# Side-chain replacements in a minibinder against NrdR

The site considered here, on the transcriptional repressor NrdR of *Thiobacillus denitrificans*, posed a problem of mixed chemistry. Its helices and loops presented aromatic and aliphatic side chains among arginines, lysines and acidic residues, so a binder had to cover nonpolar surface while leaving charged groups access to water or a polar partner. The starting minibinder, 65 residues long, met this surface with two strands, helices 2 and 3, and the loop between those helices.

Target sequence: MKCPFCGSLDTQVIDSRANEAGDAIRRRRRCAACDKRFTTWETAELRPPQIVKTNGTREDFSETKLREGFRRALHKRPVSTELVDAAVDRIRQRLLTLGEREVPAREVGELVMTELKKLDKIAYIRFASVYKSFKDPDDFRDVLEDLAQGPQAGDDPA

Starting binder sequence: DDDYIYIYFALVYEEGGELEVSYYRYRFDKPEAKSPKVQILRQIFGEEGGYTVEDQIEIYNLFFR

Modelled complex:
């Protein structure tokens, strides 16, 4: 690595330690030319995949758009911002760790469905109507039957 | 009126590459209105629910189109 003080390429690592989470490496380095020391941090560079829409176009993943989708489904529902933020973060992390360049929008929709089912049954049904393209009330039958199985963990905030 | 509950709602769906809207009105008598299914529909679409055509269009645009 180039020395930030004198520009020499003759630098060497003299100490390396991972952080407590194990997701970053702190390196202490010394320049052989100017004898100065400096610290570098190494982390994995992860990029979210592009989202492939139903019309075949590609769009960058947007955490802001994802959060807005949750808020639309949760309109007037008693679900805290903290719970929404946690759900969005779980989806973002899932997408980052897939290692894929592209993901179908349908797969993102399935992740949202999974999270909404935990957060609020009403918001889950709302989102399902769009995700499954419900045309009439009879299309709700299967979703309503699933929810009629008695008390579910979805009645409790995570 | 006190003997019935009306639920008005709209569904946004894709057909032939375009978004369509269908509108519905359902009437339930008072005993039926207390059922879990009708209570869920009221929470989705009823006056307090507020799940609008705009909400459905925006969710569609954010995730699918």
């Amino acid at each position: 690595m180039k020395c930030p003080f004198c520009g020499s390429l003759d630098t060497q690592v003299i100490d390396s330690r991972a952080n407590e989470a194990g997701d970053a490496i702190r390196r202490r380095r010394r320049c052989a030319a100017c004898d100065k020391r400096f610290t570098t941090w190494e982390t994995a560079e992860l990029r979210p995949p592009q989202i492939v829409k139903t019309n075949g176009t590609r769009e960058d993943f947007s955490e802001t758009k994802l959060r807005e989708g949750f808020r639309r489904a949760l309109h007037k529902r008693p679900v805290s911002t903290e719970l929404v933020d946690a759900a969005v973060d779980r989806i973002r992390q899932r997408l980052l760790t897939l290692g894929e360049r592209e993901v179908p929008a349908r797969e993102v929709g399935e992740l949202v469905m999974t999270e909404l089912k935990k957060l609020d049954k009403i918001a889950y049904i709302r989102f399902a109507s769009v995700y499954k393209s419900f045309k009439d009330p009879d299309d709700f039958r299967d979703v309503l039957e699933d929810l009629a199985q008695g008390p579910q963990a979805g009645d409790d905030p995570a | 009126d006190d003997d019935y509950i009306y639920i008005y709602f709209a569904l946004v769906y894709e057909e032939g590459g375009e978004l369509e809207v269908s509108y519905y009105r359902y009437r339930f008598d008072k005993p039926e209105a207390k059922s879990p299914k009708v209570q869920i529909l009221r929470q989705i679409f009823g006056e307090e629910g507020g799940y609008t055509v705009e909400d459905q269009i925006e969710i569609y645009n954010l995730f699918f189109r």

All structures and binding outcomes were predicted by computation, and none was measured. Each variant was made from, and compared with, the best design up to that point, called the working design.

## 1. V12I+Y26M

Carrying V12I+Y26M, the binder was predicted to bind slightly better than the start, and it became the working design. On strand 2, M26 lay against target P137 as the tyrosine had, while I12 on strand 1, like the valine, only grazed target F134. Binder G49 lost its backbone hydrogen bond to target R126. These contacts did not explain the small gain.

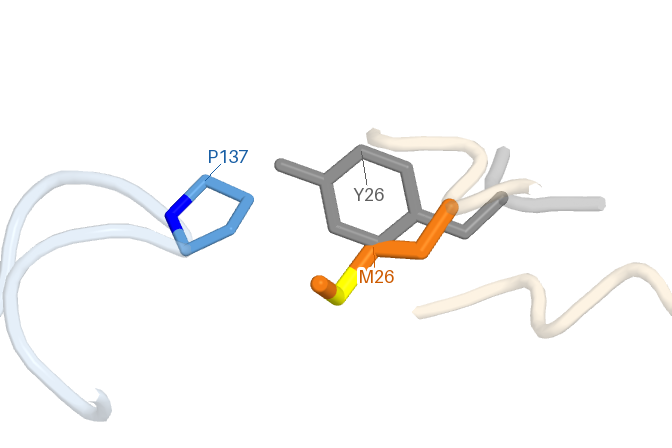
Y26M beside target P137, with the old side chain in gray, the new one in orange and the target in blue. Here and below, any dashes link polar atoms that lie close in one sampled model; the text counts only contacts that most of the models share.

## 2. L11W+Y51W

L11W+Y51W had little predicted consequence for complex formation and was not kept. W11 retained the leucine's contacts with target D136 and F140, added K135 and P137, and hydrogen-bonded to the F134 backbone. In the binder's loop, W51 exchanged a hydrogen bond to the backbone of target R126 for one to that of R72. Losses elsewhere, including the bond from binder D55 to target H75, may have offset the added packing.

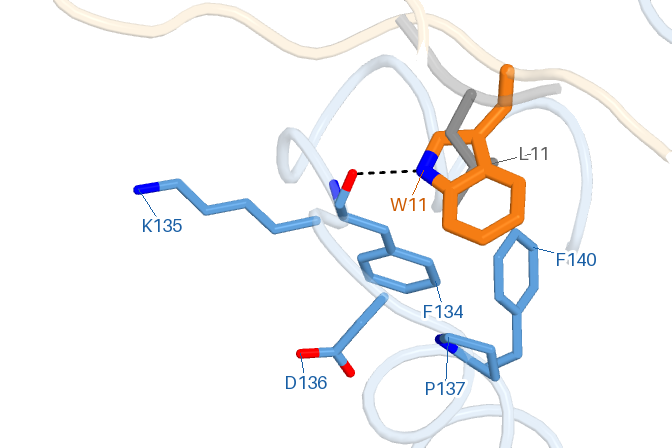
L11W with target F134, K135, D136, P137 and F140.

## 3. P36L+Y60F

When P36L+Y60F was put into the binder, predicted affinity fell sharply, and the variant was discarded. Binder P36 had rested on target A148, and binder Y60 on target V130. The new complex could not be modelled reliably, so no contacts could be compared. The proline may have shaped helix 2, or the tyrosine hydroxyl may have mattered, but the effects were not separable.

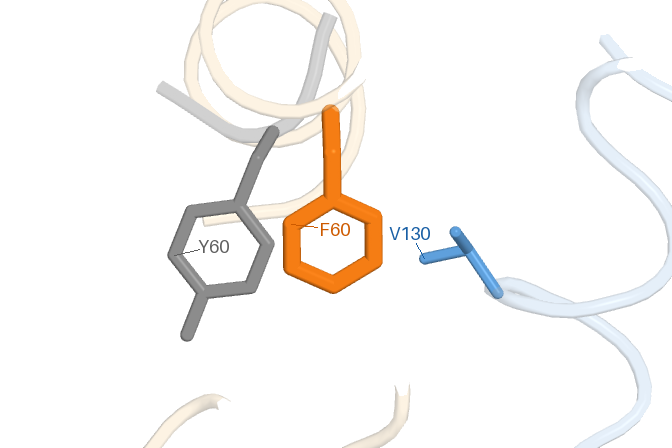
Y60F with target V130.

## 4. Y51F+R65Q

Edited by Y51F+R65Q, the binder was expected to bind more strongly, and both replacements were carried forward. Without the hydroxyl, F51 gave up the hydrogen bond to the backbone of target R126, but stayed against that residue and reached V130. The binder's terminal arginine had only brushed target K53 and N55, whereas Q65 made backbone hydrogen bonds with target T54. Either change could have helped, as could removing a positive charge near a lysine.

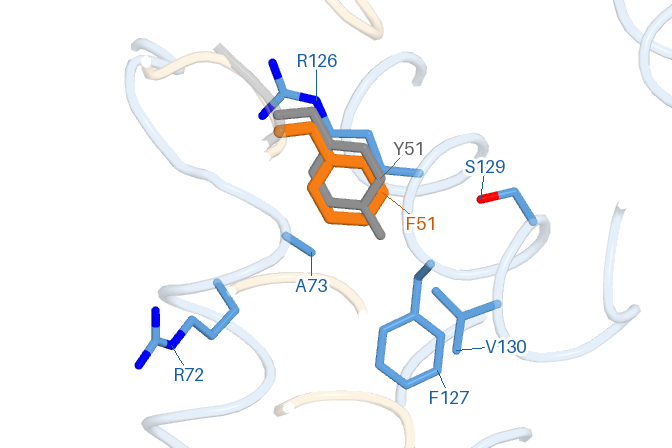
Y51F among target R72, A73, R126, F127, S129 and V130.

## 5. M26F+E54D

Taken as a pair, M26F+E54D appeared neutral for predicted binding and was not adopted. Binder position 26 moved its contact from target P137 to R141. On helix 3, the shorter D54 lost the glutamate's salt bridge with target R72, while binder I12 gained a backbone hydrogen bond with target S129. The bridge was presumably either dispensable or compensated.

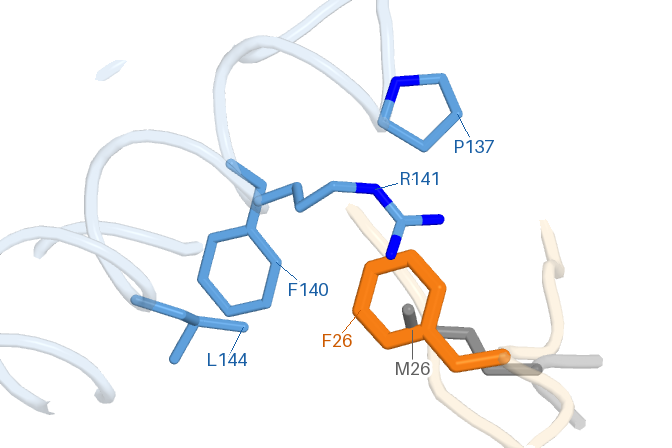
M26F near target P137, F140, R141 and L144, with the old binder laid onto the new pose.

## 6. I44V+I59L

With I44V+I59L, the binder was predicted to bind worse than the working design, which was retained. On helix 2, V44 kept target I122 and I125 but no longer reached F140. On helix 3, L59 traded target A73 for G69 while remaining against R72, F127 and V130. Leucine's different branching may have fitted this surface less well, although neither replacement was tested alone.

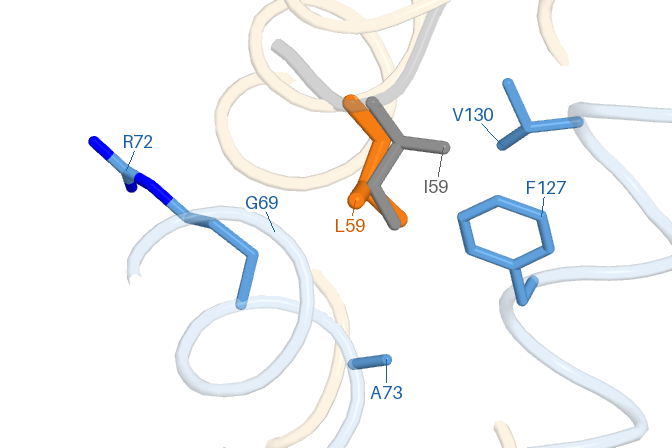
I59L with target G69, R72, A73, F127 and V130.

## 7. K37L+F51Y

The computed consequence of K37L+F51Y was a loss of binding, and the pair was dropped. L37 stayed on target L144 but exchanged E145 for F140 and R141. Binder Y51 recovered its hydrogen bond to the backbone of target R126 and lost V130. Together with variant 4, this suggested that the hydroxyl brought no net benefit, perhaps because it had to shed water to form that bond. Both comparisons, however, included a second replacement.

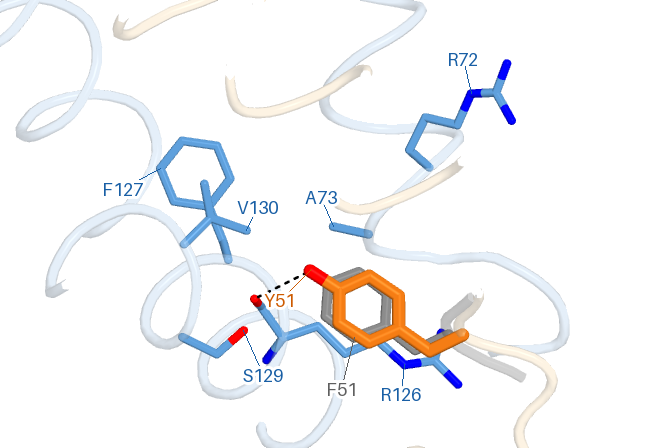
F51Y among target R72, A73, R126, F127, S129 and V130.

## 8. L11Y+D55Q

Once L11Y+D55Q was introduced, predicted affinity dropped steeply, and the working design stood. Binder L11 had lain against target K135, D136 and F140, while binder D55 had formed a salt bridge with target R72 and a hydrogen bond to H75. The variant had no trustworthy placement on the target. Since position 11 had accepted tryptophan in variant 2, the lost charge was a plausible but unproven cause.

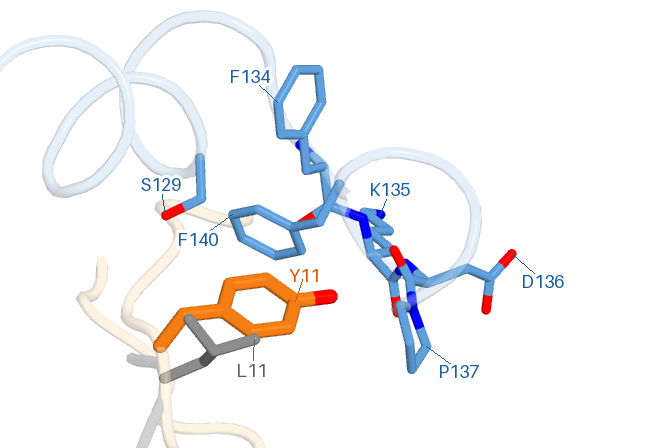
L11Y with target S129, F134, K135, D136, P137 and F140.

## 9. Q43E+I44A

After Q43E+I44A, the binder was expected to hold the target more strongly, and this became the working design. E43 preserved the glutamine's contacts and added a salt bridge with target R77. A44 kept its backbone hydrogen bond to target R126 but relinquished I122, I125 and F140, while binder I40 gained target K121, I122 and I125. The new charge pair may have helped, and alanine, being smaller than the valine of variant 6, may have let helix 2 settle differently.

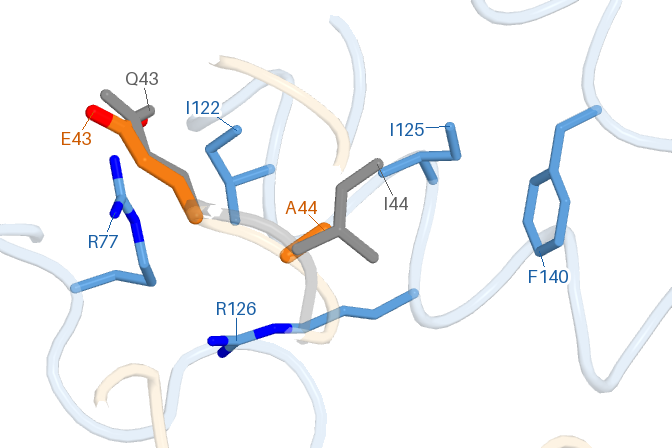
Q43E+I44A with target R77, I122, I125, R126 and F140.

## 10. G17K+G49S

Taken together, G17K+G49S appeared to leave modelled binding unchanged, and neither was kept. Binder position 17 made no lasting target contact as either residue. Binder G49, whose backbone was by now bonded to target R126 again, gave way to a serine that only skimmed H75, K76 and R126. That bond therefore seemed to contribute little.

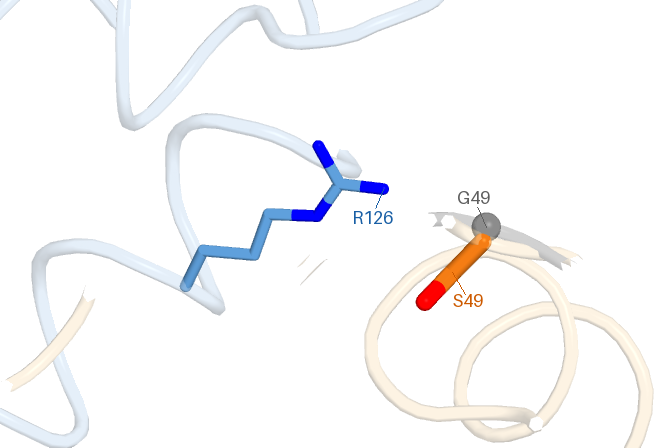
G49S beside target R126.

## 11. Y24M+F51E

Carrying Y24M+F51E, the binder bound worse in the prediction and was set aside. M24 still covered target K135, D136 and P137, but lacked the tyrosine's hydrogen bond to the K135 backbone. Binder E51 lost the ring's packing against target R126 and made only marginal contact with H75. An acid placed near an arginine thus did not guarantee a salt bridge, and either lost interaction could have caused the decline.

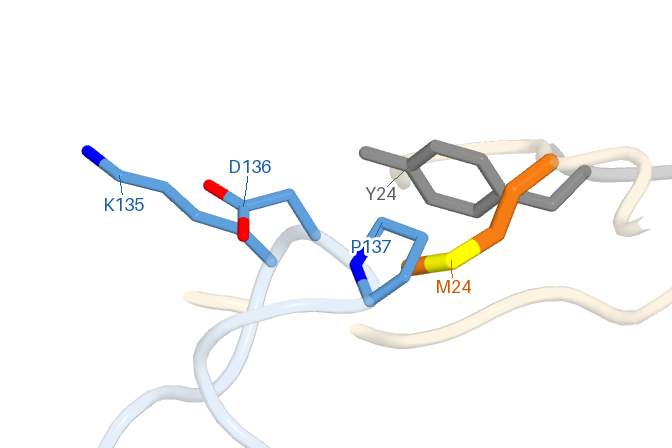
Y24M with target K135, D136 and P137.

## 12. K37M+F45Y

K37M+F45Y brought a predicted loss in complex formation and was not carried forward. M37 kept target L144 but lost the lysine's salt bridge with E145. Binder Y45 hydrogen-bonded to target S129 and retained F140, but gave up the phenylalanine's packing against I125 and R126. A hydroxyl may have displaced the ring from this largely nonpolar contact, although the lost bridge was another possible cause.

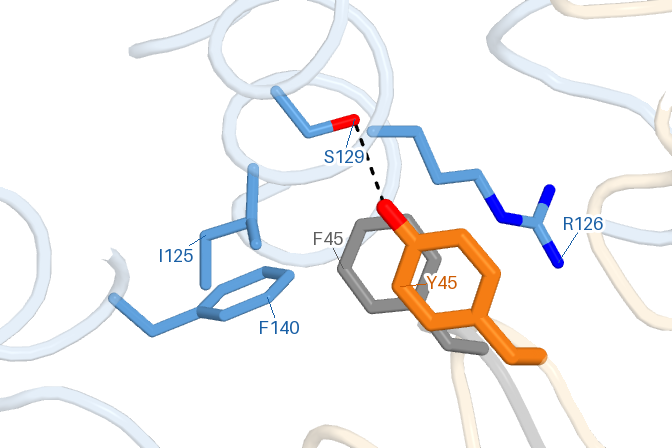
F45Y with target I125, R126, S129 and F140.

## 13. S22G+K37E

When S22G+K37E was put into the binder, predicted affinity held, and the working design was unchanged. Binder S22 had scarcely touched target K135, and glycine made no stable contact. E37 lost the bridge to target E145 but stayed on L144 and met the stretch from Q149 to Q152. Tolerance of this charge reversal suggested that the bridge was not essential, pointing tentatively to F51Y and F45Y as the liabilities in variants 7 and 12.

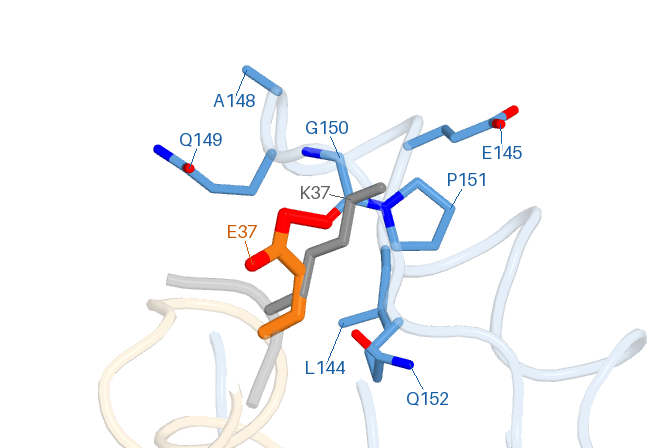
K37E with target L144, E145 and A148 through Q152.

## 14. L62F+Q65Y

Edited by L62F+Q65Y, the binder was expected to bind about as strongly, and the pair was not retained. F62 kept its backbone hydrogen bond to target K53 and its contact with target K65, while exchanging E68 for the nonpolar L66 and V108. Binder Y65, like the glutamine in the working design, made only glancing contacts. Reaching more hydrophobic residues brought no evident advantage.

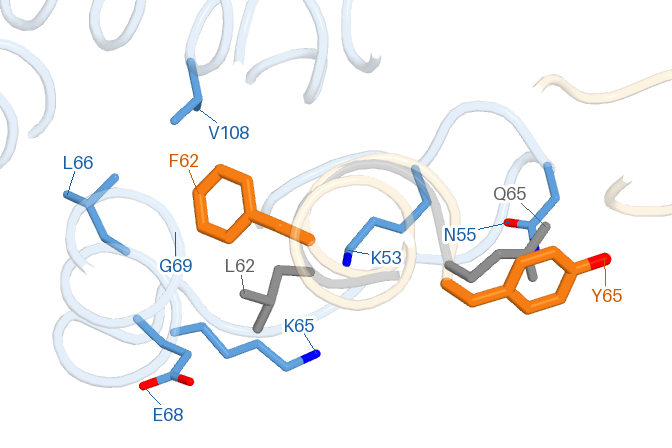
L62F+Q65Y with target K53, N55, K65, L66, E68, G69 and V108.

## 15. K37V+G49S

Considered jointly, K37V+G49S appeared neutral in computed binding and was not adopted. V37 lost the bridge to target E145, kept L144 and reached A153 and D156. This time, binder S49 preserved the backbone bond to target R126. Both binder positions again seemed tolerant of replacement.

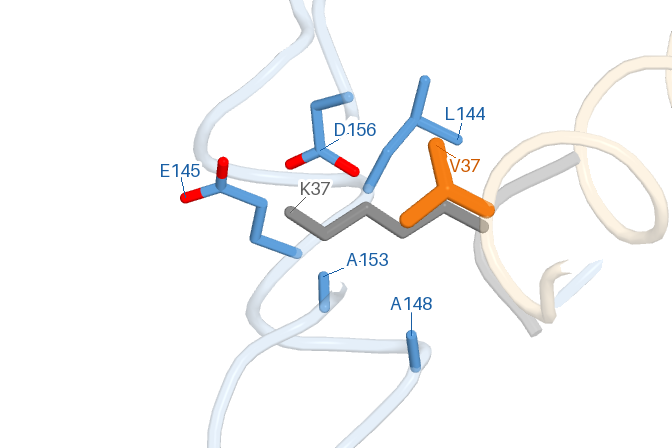
K37V with target L144, E145, A148, A153 and D156.

## 16. F64A+Q65M

Carrying F64A+Q65M, the binder was predicted to bind much like the working design, which remained in place. A64 lost the phenylalanine's packing on target Y131 and its backbone hydrogen bond to target T54, while M65 stayed as peripheral as the glutamine. The contacts did not make clear why removing the ring cost so little.

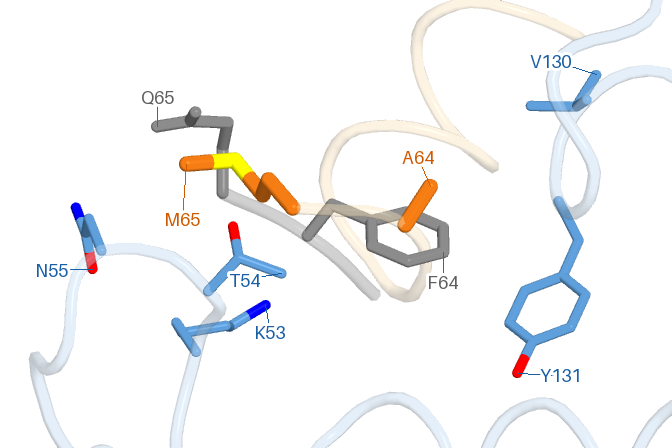
F64A+Q65M with target K53, T54, N55, V130 and Y131.

## The resulting design and the preferences of the site

Variant 9 was the best design overall and was predicted to bind far better than the start. It carried V12I+Y26M+Q43E+I44A+Y51F+R65Q.

Final binder sequence: DDDYIYIYFALIYEEGGELEVSYYRMRFDKPEAKSPKVQILREAFGEEGGFTVEDQIEIYNLFFQ

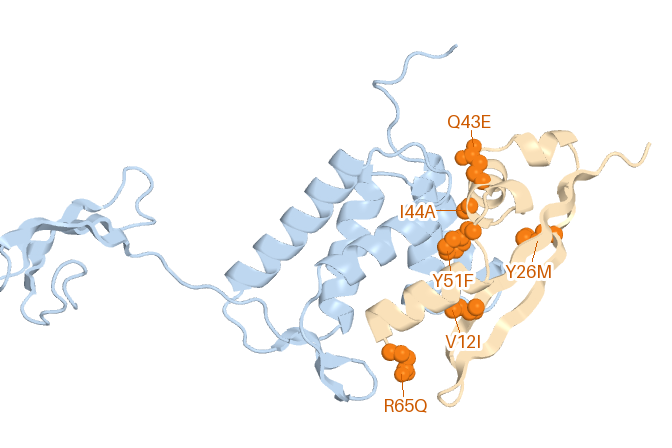
The final complex, with the target in pale blue, the binder in pale orange and the side chains that differ from the start as orange spheres.

The predictions favored a nonpolar interface edged with specific polar contacts, although paired replacements left each positional preference an inference. Aliphatic I40 and aromatic F45 on binder helix 2 together covered target I122, I125, F140 and L144. On helix 3, I59 and F63 met the surface around target F127. Binder I40 and F63 were never varied, so their importance rested on contacts alone. On the strands, L11, Y24 and M26 covered the target's K135 to P137 segment and F140, with the tyrosine also supplying a hydrogen bond.

Around this core, the favored binder had acids at 43 and 55 facing target R77 and R72, a small alanine at 44, and phenylalanine at 51 against target R126, which also bonded to the binder's backbone. Binder positions 17, 22, 37, 49, 54, 62, 64 and 65 each accepted some change. The predictions disfavored variants that added a hydroxyl at 45 or 51, placed an acid at 51, removed the charge at 55 or the tyrosine at 24, or carried I44V+I59L or P36L+Y60F.